# Designing a nanobody against a bacterial methyltransferase domain-containing protein

Target sequence: MATLEFGEEGARQVERTYATPDVVAQRAQVLALLAPQAGERVLDIGSGPGYLAESIADAVGPTGAVHGLDPSEAMNALAKARCTSRPWVHIQ

Starting nanobody, numbered sequentially along the chain: QVQLVESGGGLVQAGGSLRLSCAASGSISDFFAMGWYRQAPGKQRELVAAIYRSDYTYYADSVKGRFTLSRDNAKNTVYLQMNSLKPEDTAVYYCNVRSFRDYWGQGTQVTVSS

Co-folded model of the target and the binder:
């Protein structure tokens, strides 16, 4: 799959878009549907800047795991920074 | 809707102690994690300590052995006991409850003078 290729500043712009109210609300609905449980191991495909992975990580806690996959190296760098305090999060 | 009110920040000399409190209004029975973040000027907000619904408690390496997170469910309150404070602990400390939505306190300033 082709993805939008952009530098670090472009990645920061996408990150800001993910923090907008509509996207935040959509993420909350996804979390409610997924209903991740303590200790579960979850794969997050298309993890982008890591907002959903971070939330899933807190829901499953340190006894679980989250694996985030995204083809963009710039997105993965943001996701790694966002999730750095959660060693049970593994960004591709 | 959950509202978070922090207290206990202030100015303290290096080596001193502070206890932060975060009182939540409303029920927090559906939380994933409760804890504290901090942000120093010009730096990213970082997770300091969190207690998860599995009752596992996480501490950042920089605060392990000095900070203790505790919870009083009857009072809907989370506490952060901060001992052996260092100037690098100076930051605004934010209470956070993570559930389907994030809830954040207003922040409380902690300043540790050398």
């Amino acid at each position: 799959m082709a993805t939008l290729e952009f530098g670090e500043e472009g990645a920061r712009q996408v990150e800001r878009t993910y923090a907008t109210p509509d996207v935040v609300a959509q993420r909350a609905q996804v979390l409610a549907l997924l209903a991740p449980q303590a200790g579960e191991r979850v794969l997050d495909i298309g993890s982008g800047p890591g907002y959903l992975a971070e939330s899933i990580a807190d829901a499953v806690g340190p006894t679980g795991a989250v694996h985030g996959l995204d083809p963009s190296e710039a997105m993965n760098a943001l996701a790694k920074a966002r999730c750095t305090s959660r060693p049970w999060v593994h960004i591709q | 809707q959950v509202q978070l009110v922090e207290s206990g920040g202030g100015l303290v000399q290096a080596g001193g102690s502070l206890r932060l409190s975060c009182a939540a209004s409303g029920s927090i029975s559906d939380f994933f994690a409760m804890g504290w973040y901090r942000q120093a000027p010009g730096k990213q907000r970082e997770l300091v300590a969190a207690i998860y619904r599995s009752d596992y408690t996480y501490y950042a390496d920089s605060v392990k052995g000095r900070f203790t997170l505790s919870r009083d469910n009857a009072k809907n309150t989370v506490y952060l006991q901060m001992n052996s404070l260092k100037p690098e602990d100076t930051a605004v400390y934010y209470c956070n409850v993570r559930s389907f939505r994030d809830y954040w306190g207003q922040g409380t300033q902690v300043t540790v003078s050398s």

All structures and binding outcomes here are computed predictions, not measurements.

## 1. Phe32→Trp/Arg53→Lys

Is the Phe32→Trp/Arg53→Lys variant a stronger binder than its parent, the best design so far?

Result: No, it is predicted to bind about as well. In CDR1, Phe32 rests on target Asp58 and Ala59, and the larger Trp also reaches Leu31 and Ser55. In CDR2, Lys loses Arg53's hydrogen bond to the target's Pro36 backbone, while binder Tyr52 gains one to target Asp58. Gains and losses may cancel, and the parent stays.

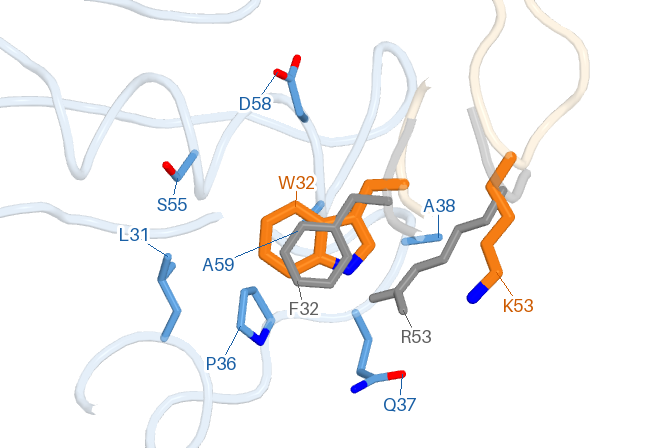
Phe32→Trp/Arg53→Lys near target Pro36, Asp58 and Ala59, with old side chains gray, new ones orange and target residues blue. In every panel, a dashed line is a polar contact in that particular model; the text goes by what most predictions agree on, which may be fewer bonds.

## 2. Phe32→Gly/Arg53→Leu

Is Phe32→Gly/Arg53→Leu harmful or helpful to the complex?

Result: Harmful, the model predicts, and no reliable binding arrangement emerges. Gly removes the packing ring and Leu has no hydrogen-bonding side chain, so either could be responsible.

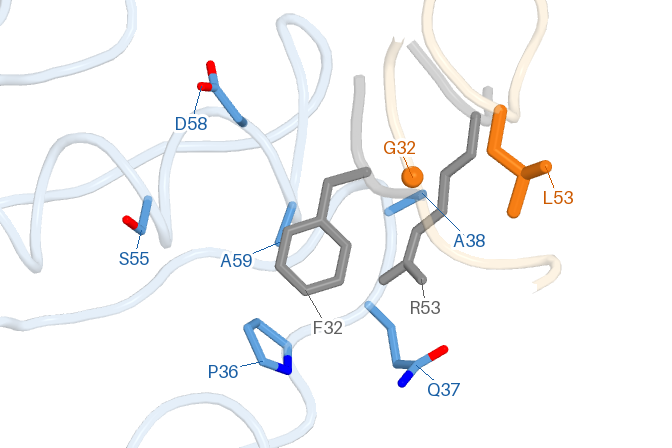
Phe32→Gly/Arg53→Leu overlaid on the parent's pose, near target Pro36, Asp58 and Ala59.

## 3. Phe100→His

What impact does Phe100→His, in CDR3, have on binding strength?

Result: Predicted strength is essentially unaffected. Both rings lie against target Leu31 and Ala32, so the more polar His seems an even exchange. Phe stays.

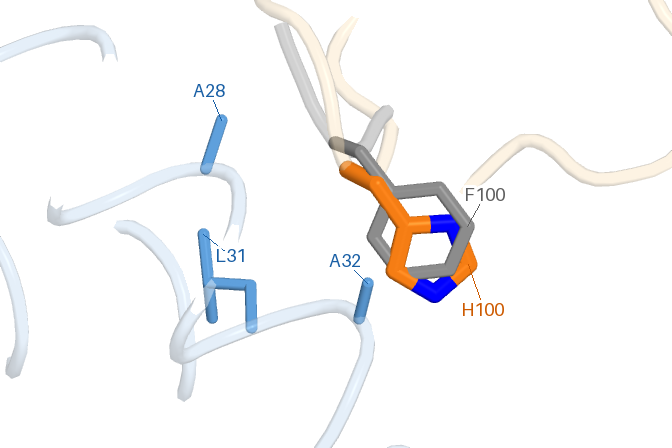
Phe100→His beside target Ala28, Leu31 and Ala32.

## 4. Phe32→Pro/Phe100→His

How does Phe32→Pro/Phe100→His alter recognition of the target?

Result: Predicted recognition worsens, and the binder's placement becomes uncertain. Since His100 alone is tolerated, suspicion falls on Pro32, which removes the aromatic ring and constrains the CDR1 backbone.

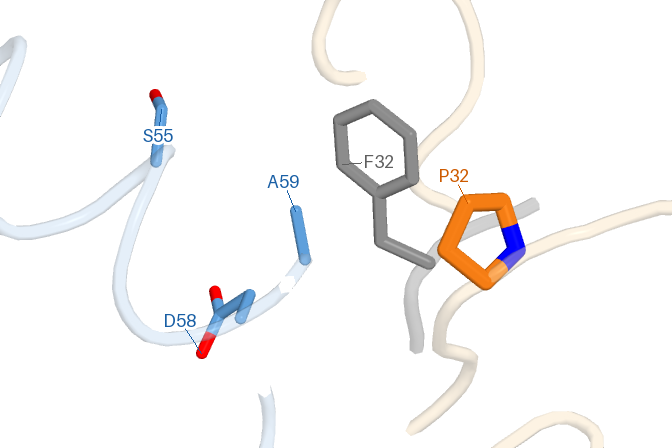
Phe32→Pro overlaid on the parent's pose, near target Ser55, Asp58 and Ala59.

## 5. Phe100→Val

Does Phe100→Val do anything to binding at all?

Result: Yes, it strengthens predicted binding. Val keeps Phe's contacts with target Leu31 and Ala32 and adds Ala28, while binder Arg53 now leans on target Ala59. A compact, branched side chain may fit this nonpolar helix face better than a ring. This variant becomes the parent.

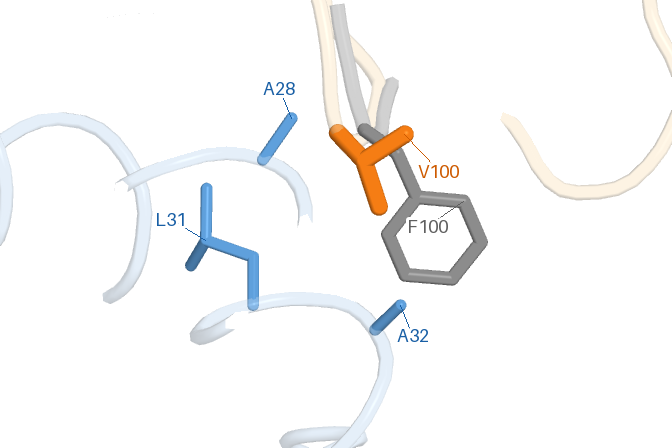
Phe100→Val beside target Ala28, Leu31 and Ala32.

## 6. Arg53→Ser/Arg98→Ser

Can you tell whether Arg53→Ser/Arg98→Ser makes a weaker or a stronger binder?

Result: A far weaker one in the prediction, with no dependable docking. In the parent, Arg53 hydrogen-bonds to the backbone of target Pro36 and Ala59. Arg98, in CDR3, forms salt bridges with target Glu54 and Asp58 and a hydrogen bond to Ser55. Ser lacks both the reach and the charge, though this pairing cannot apportion the loss.

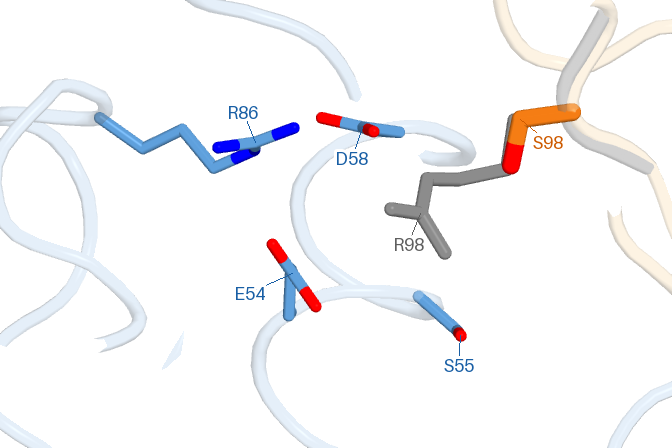
Arg98→Ser overlaid on the parent's pose, near target Glu54, Ser55, Asp58 and Arg86.

## 7. Tyr56→Ile

Is the Tyr56→Ile variant a stronger binder?

Result: Yes, it is predicted to be stronger. Both side chains at this CDR2 position sit on target Pro62, and binder Arg53 stops packing against target Ala59, so the contacts do not explain the gain. Ile56 is carried forward.

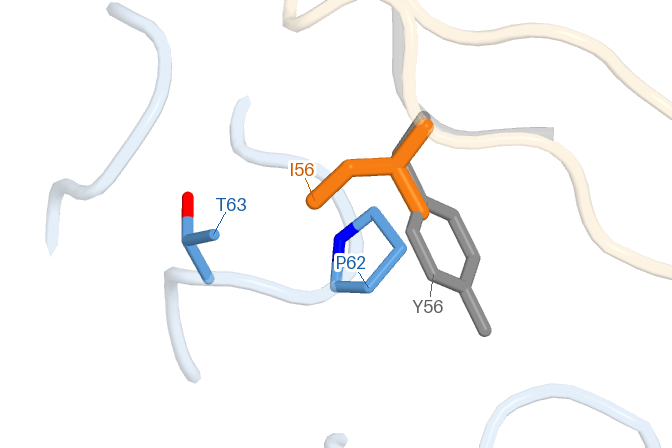
Tyr56→Ile beside target Pro62 and Thr63.

## 8. Tyr58→Asp

Is Tyr58→Asp, in CDR2, harmful or helpful?

Result: Very harmful in the model, which cannot place the binder with confidence. Tyr58 only grazes target Ser85, too little to account for such a loss. Perhaps the ring supports the binder's own surface, or a negative charge is unwelcome here.

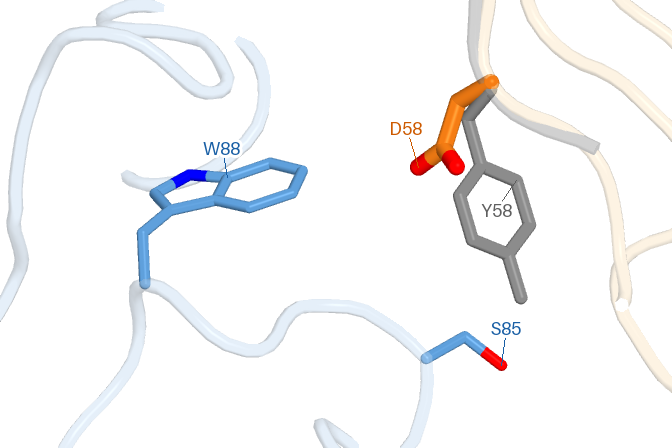
Tyr58→Asp overlaid on the parent's pose, near target Ser85 and Trp88.

## 9. Ala33→Ser/Arg101→Tyr

What impact does Ala33→Ser/Arg101→Tyr have on binding strength?

Result: Predicted strength increases. In CDR1, Ser33 keeps Ala's contact with target Asp58 and adds a hydrogen bond to it. In CDR3, Tyr101 settles onto target Val24, Ala25 and Ala28, a nonpolar patch that Arg only brushes. Binder Arg98 loses its hydrogen bond to target Ser55. Either substitution could supply the gain, and both enter the parent.

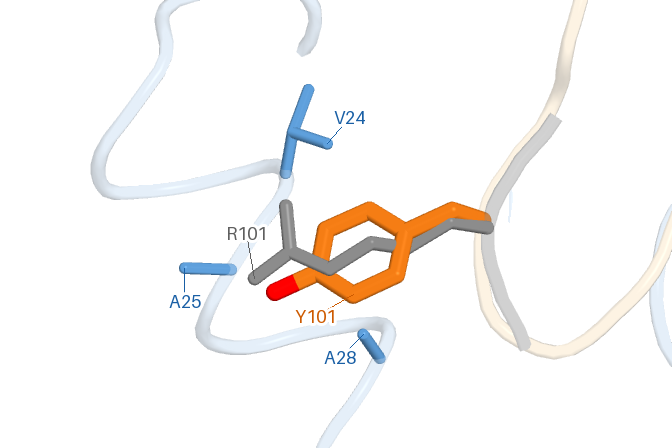
Arg101→Tyr beside target Val24, Ala25 and Ala28.

## 10. Phe32→Tyr

How does Phe32→Tyr alter recognition of the target?

Result: Predicted recognition is much the same. Phe32 by now touches target Leu31, Asp58 and Ala59. Tyr adds Ser55 without a clear benefit, so the parent stands.

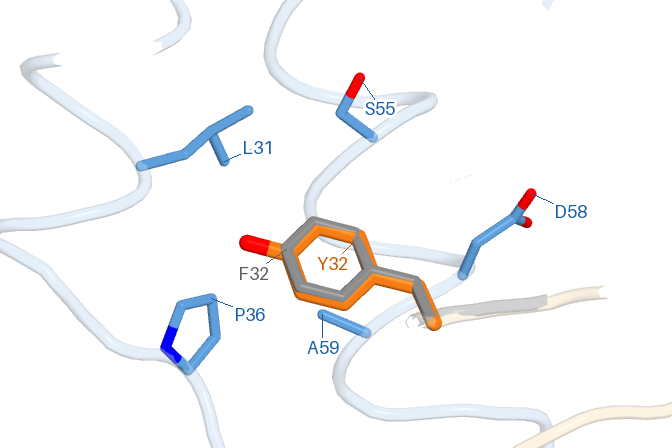
Phe32→Tyr among target Leu31, Ser55, Asp58 and Ala59.

## 11. Ser99→Glu

Does Ser99→Glu do anything to binding?

Result: Not really, it is computed to be neutral. Both side chains at this CDR3 position only skim target Leu31, and the new charge finds no partner. Ser stays.

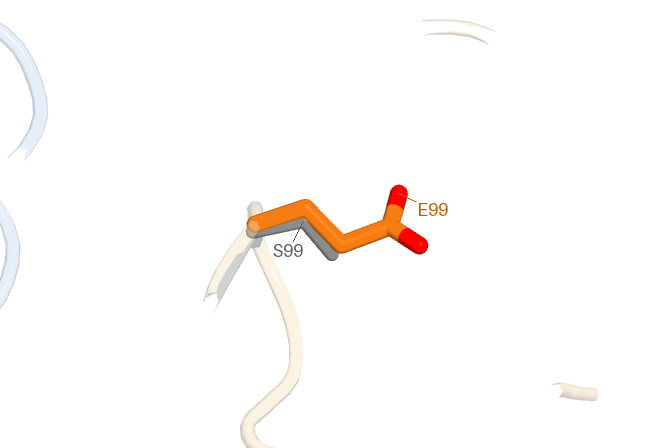
Ser99→Glu, with no target residue near enough to be drawn.

## 12. Ser33→Gly

Would you say Ser33→Gly makes a weaker or a stronger binder?

Result: Weaker, by prediction. Gly gives up both the hydrogen bond and the packing with target Asp58. Binder Tyr101 also loses target Ala25, while binder Arg98 regains its bond to target Ser55. Ser33 appears useful, although Gly's flexibility may contribute to the loss.

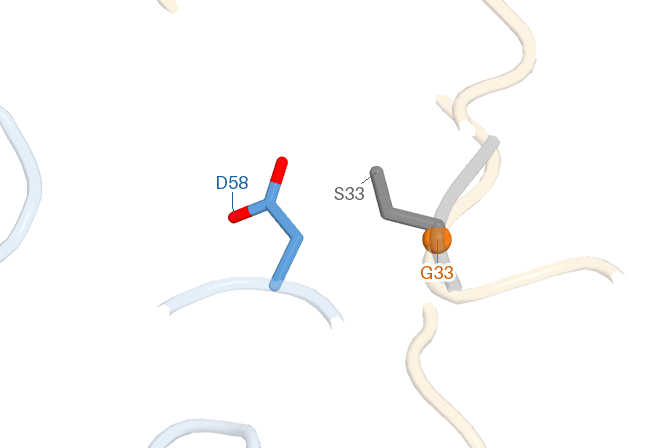
Ser33→Gly beside target Asp58.

## 13. Arg53→Trp

Is the Arg53→Trp variant a stronger binder?

Result: No, it is predicted to be far weaker. Arg's hydrogen bonds to the backbone of target Pro36 and Ala59 vanish, and Trp makes no lasting contact. A new bond from binder Tyr58 to the target's Ser85 backbone does not compensate. Since Lys also loses contact here but is tolerated alongside Trp32, bulk or lost charge may matter too.

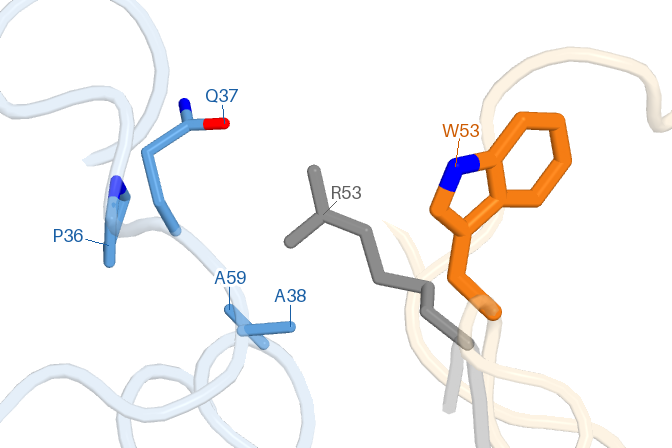
Arg53→Trp near target Pro36, Gln37, Ala38 and Ala59.

## 14. Val100→Met

Is Val100→Met harmful or helpful?

Result: Harmful to the modelled complex. Met keeps target Ala28 and Ala32 but loses Leu31. Binder Tyr101 slips off target Ala25, although binder Tyr58 picks up target Pro87 and Trp88. The long, flexible chain probably fits less snugly than Val, which stays.

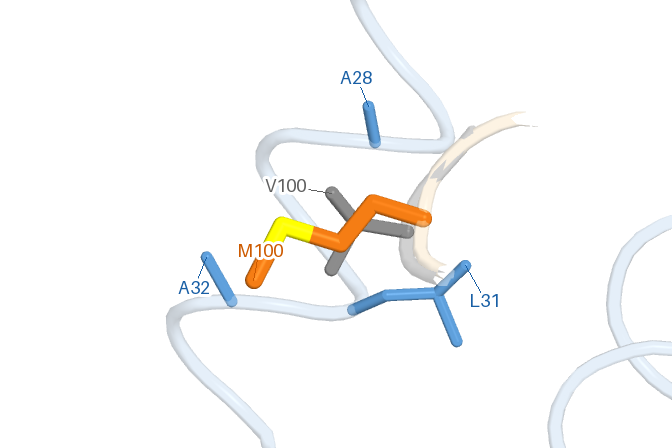
Val100→Met beside target Ala28, Leu31 and Ala32.

## 15. Arg98→Gly

What impact does Arg98→Gly have on binding strength?

Result: Predicted strength falls sharply. Gly loses the salt bridges to target Glu54 and Asp58 and the packing against them and Ser55. Those interactions appear to far outweigh any repulsion between Arg98 and the target's nearby Arg86.

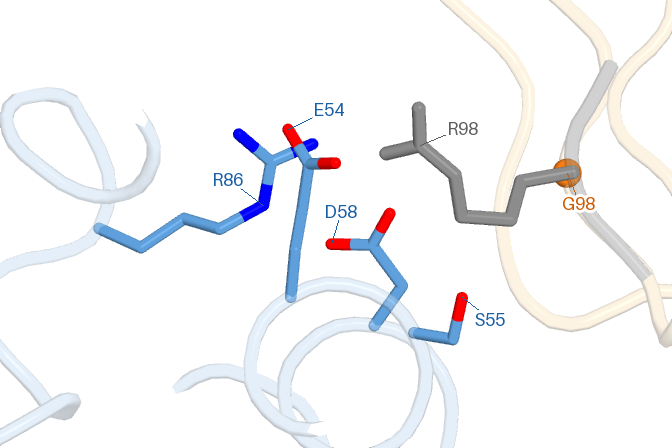
Arg98→Gly near target Glu54, Ser55, Asp58 and Arg86.

## 16. Phe31→Ile/Phe32→Tyr

How does Phe31→Ile/Phe32→Tyr alter recognition of the target?

Result: Predicted recognition improves. Tyr32 again adds target Ser55, while binder Tyr101 loses target Ala25. Tyr32 alone is neutral in this parent, which points to Ile31, by itself or with Tyr32. Neither Phe nor Ile at binder position 31 holds a contact with the target, so the effect may be indirect, through CDR1's shape. Both substitutions are kept.

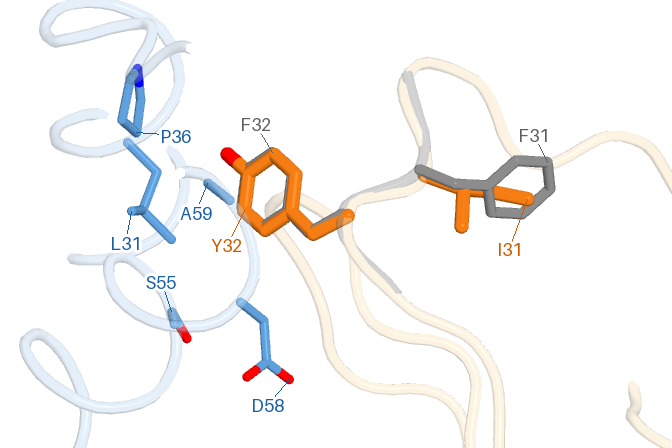
Phe31→Ile/Phe32→Tyr with target Leu31, Ser55, Asp58 and Ala59.

## 17. Tyr52→Met/Ile56→Phe

Does Tyr52→Met/Ile56→Phe do anything to binding?

Result: Yes, it weakens predicted binding. In CDR2, Tyr52 spans target Asp58, Gly61, Pro62 and Trp88, whereas Met keeps only Asp58 and Trp88. Phe56 adds target Trp88 to Ile's contact with Pro62, and binder Arg53 packs on target Ala59 again. Losing the ring at 52 or restoring one at 56 could each be costly, and the parent stays.

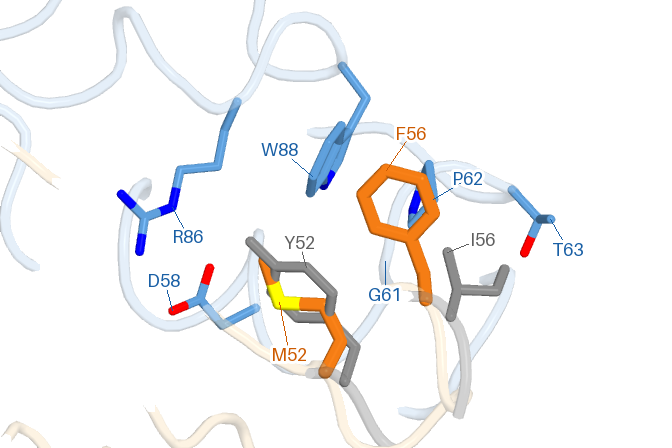
Tyr52→Met/Ile56→Phe near target Asp58, Gly61, Pro62 and Trp88.

## What the predictions favor

The best design is variant 16, carrying Phe31→Ile/Phe32→Tyr/Ala33→Ser/Tyr56→Ile/Phe100→Val/Arg101→Tyr. It is predicted to bind far better than the starting nanobody, with a confidently modelled interface.

Final sequence: QVQLVESGGGLVQAGGSLRLSCAASGSISDIYSMGWYRQAPGKQRELVAAIYRSDITYYADSVKGRFTLSRDNAKNTVYLQMNSLKPEDTAVYYCNVRSVYDYWGQGTQVTVSS

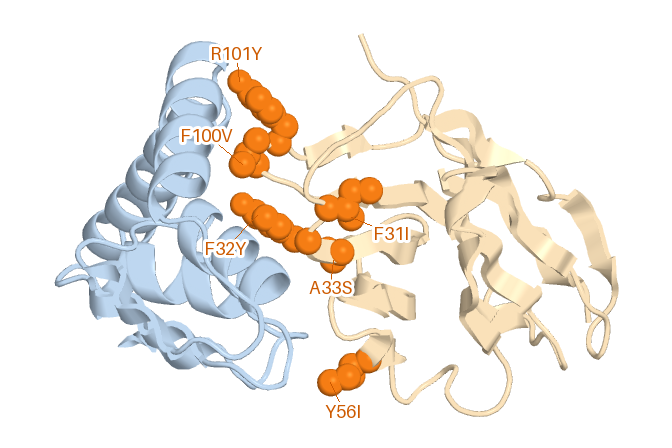
The whole final complex, with the target pale blue, the binder pale orange and side chains that differ from the start as orange spheres.

The predictions favor a polar core built around target Asp58. Binder Arg98 pairs with it and with target Glu54, and the small hydroxyl side chain of binder Ser33 hydrogen-bonds to it. Nearby, binder Arg53 bonds to the backbone of target Pro36 and Ala59.

Around that core, they favor aromatic rings at binder positions 32 and 52 and compact, branched side chains at 56 and 100: Ile against target Pro62, and Val against target Ala28, Leu31 and Ala32. Binder Tyr101 covers target Val24 and Ala28, though its contribution is not isolated, and binder Ile31 seems to help indirectly. Framework Tyr37 and Leu47 contact target Arg86 and Ser85 respectively, but remain untested.

In the binder, the predictions argue most strongly against removing Arg98, placing Trp at 53 or placing Asp at 58. They also disfavor Gly at 33, Met at 100 and, on evidence from paired substitutions only, giving up the rings at 32 and 52.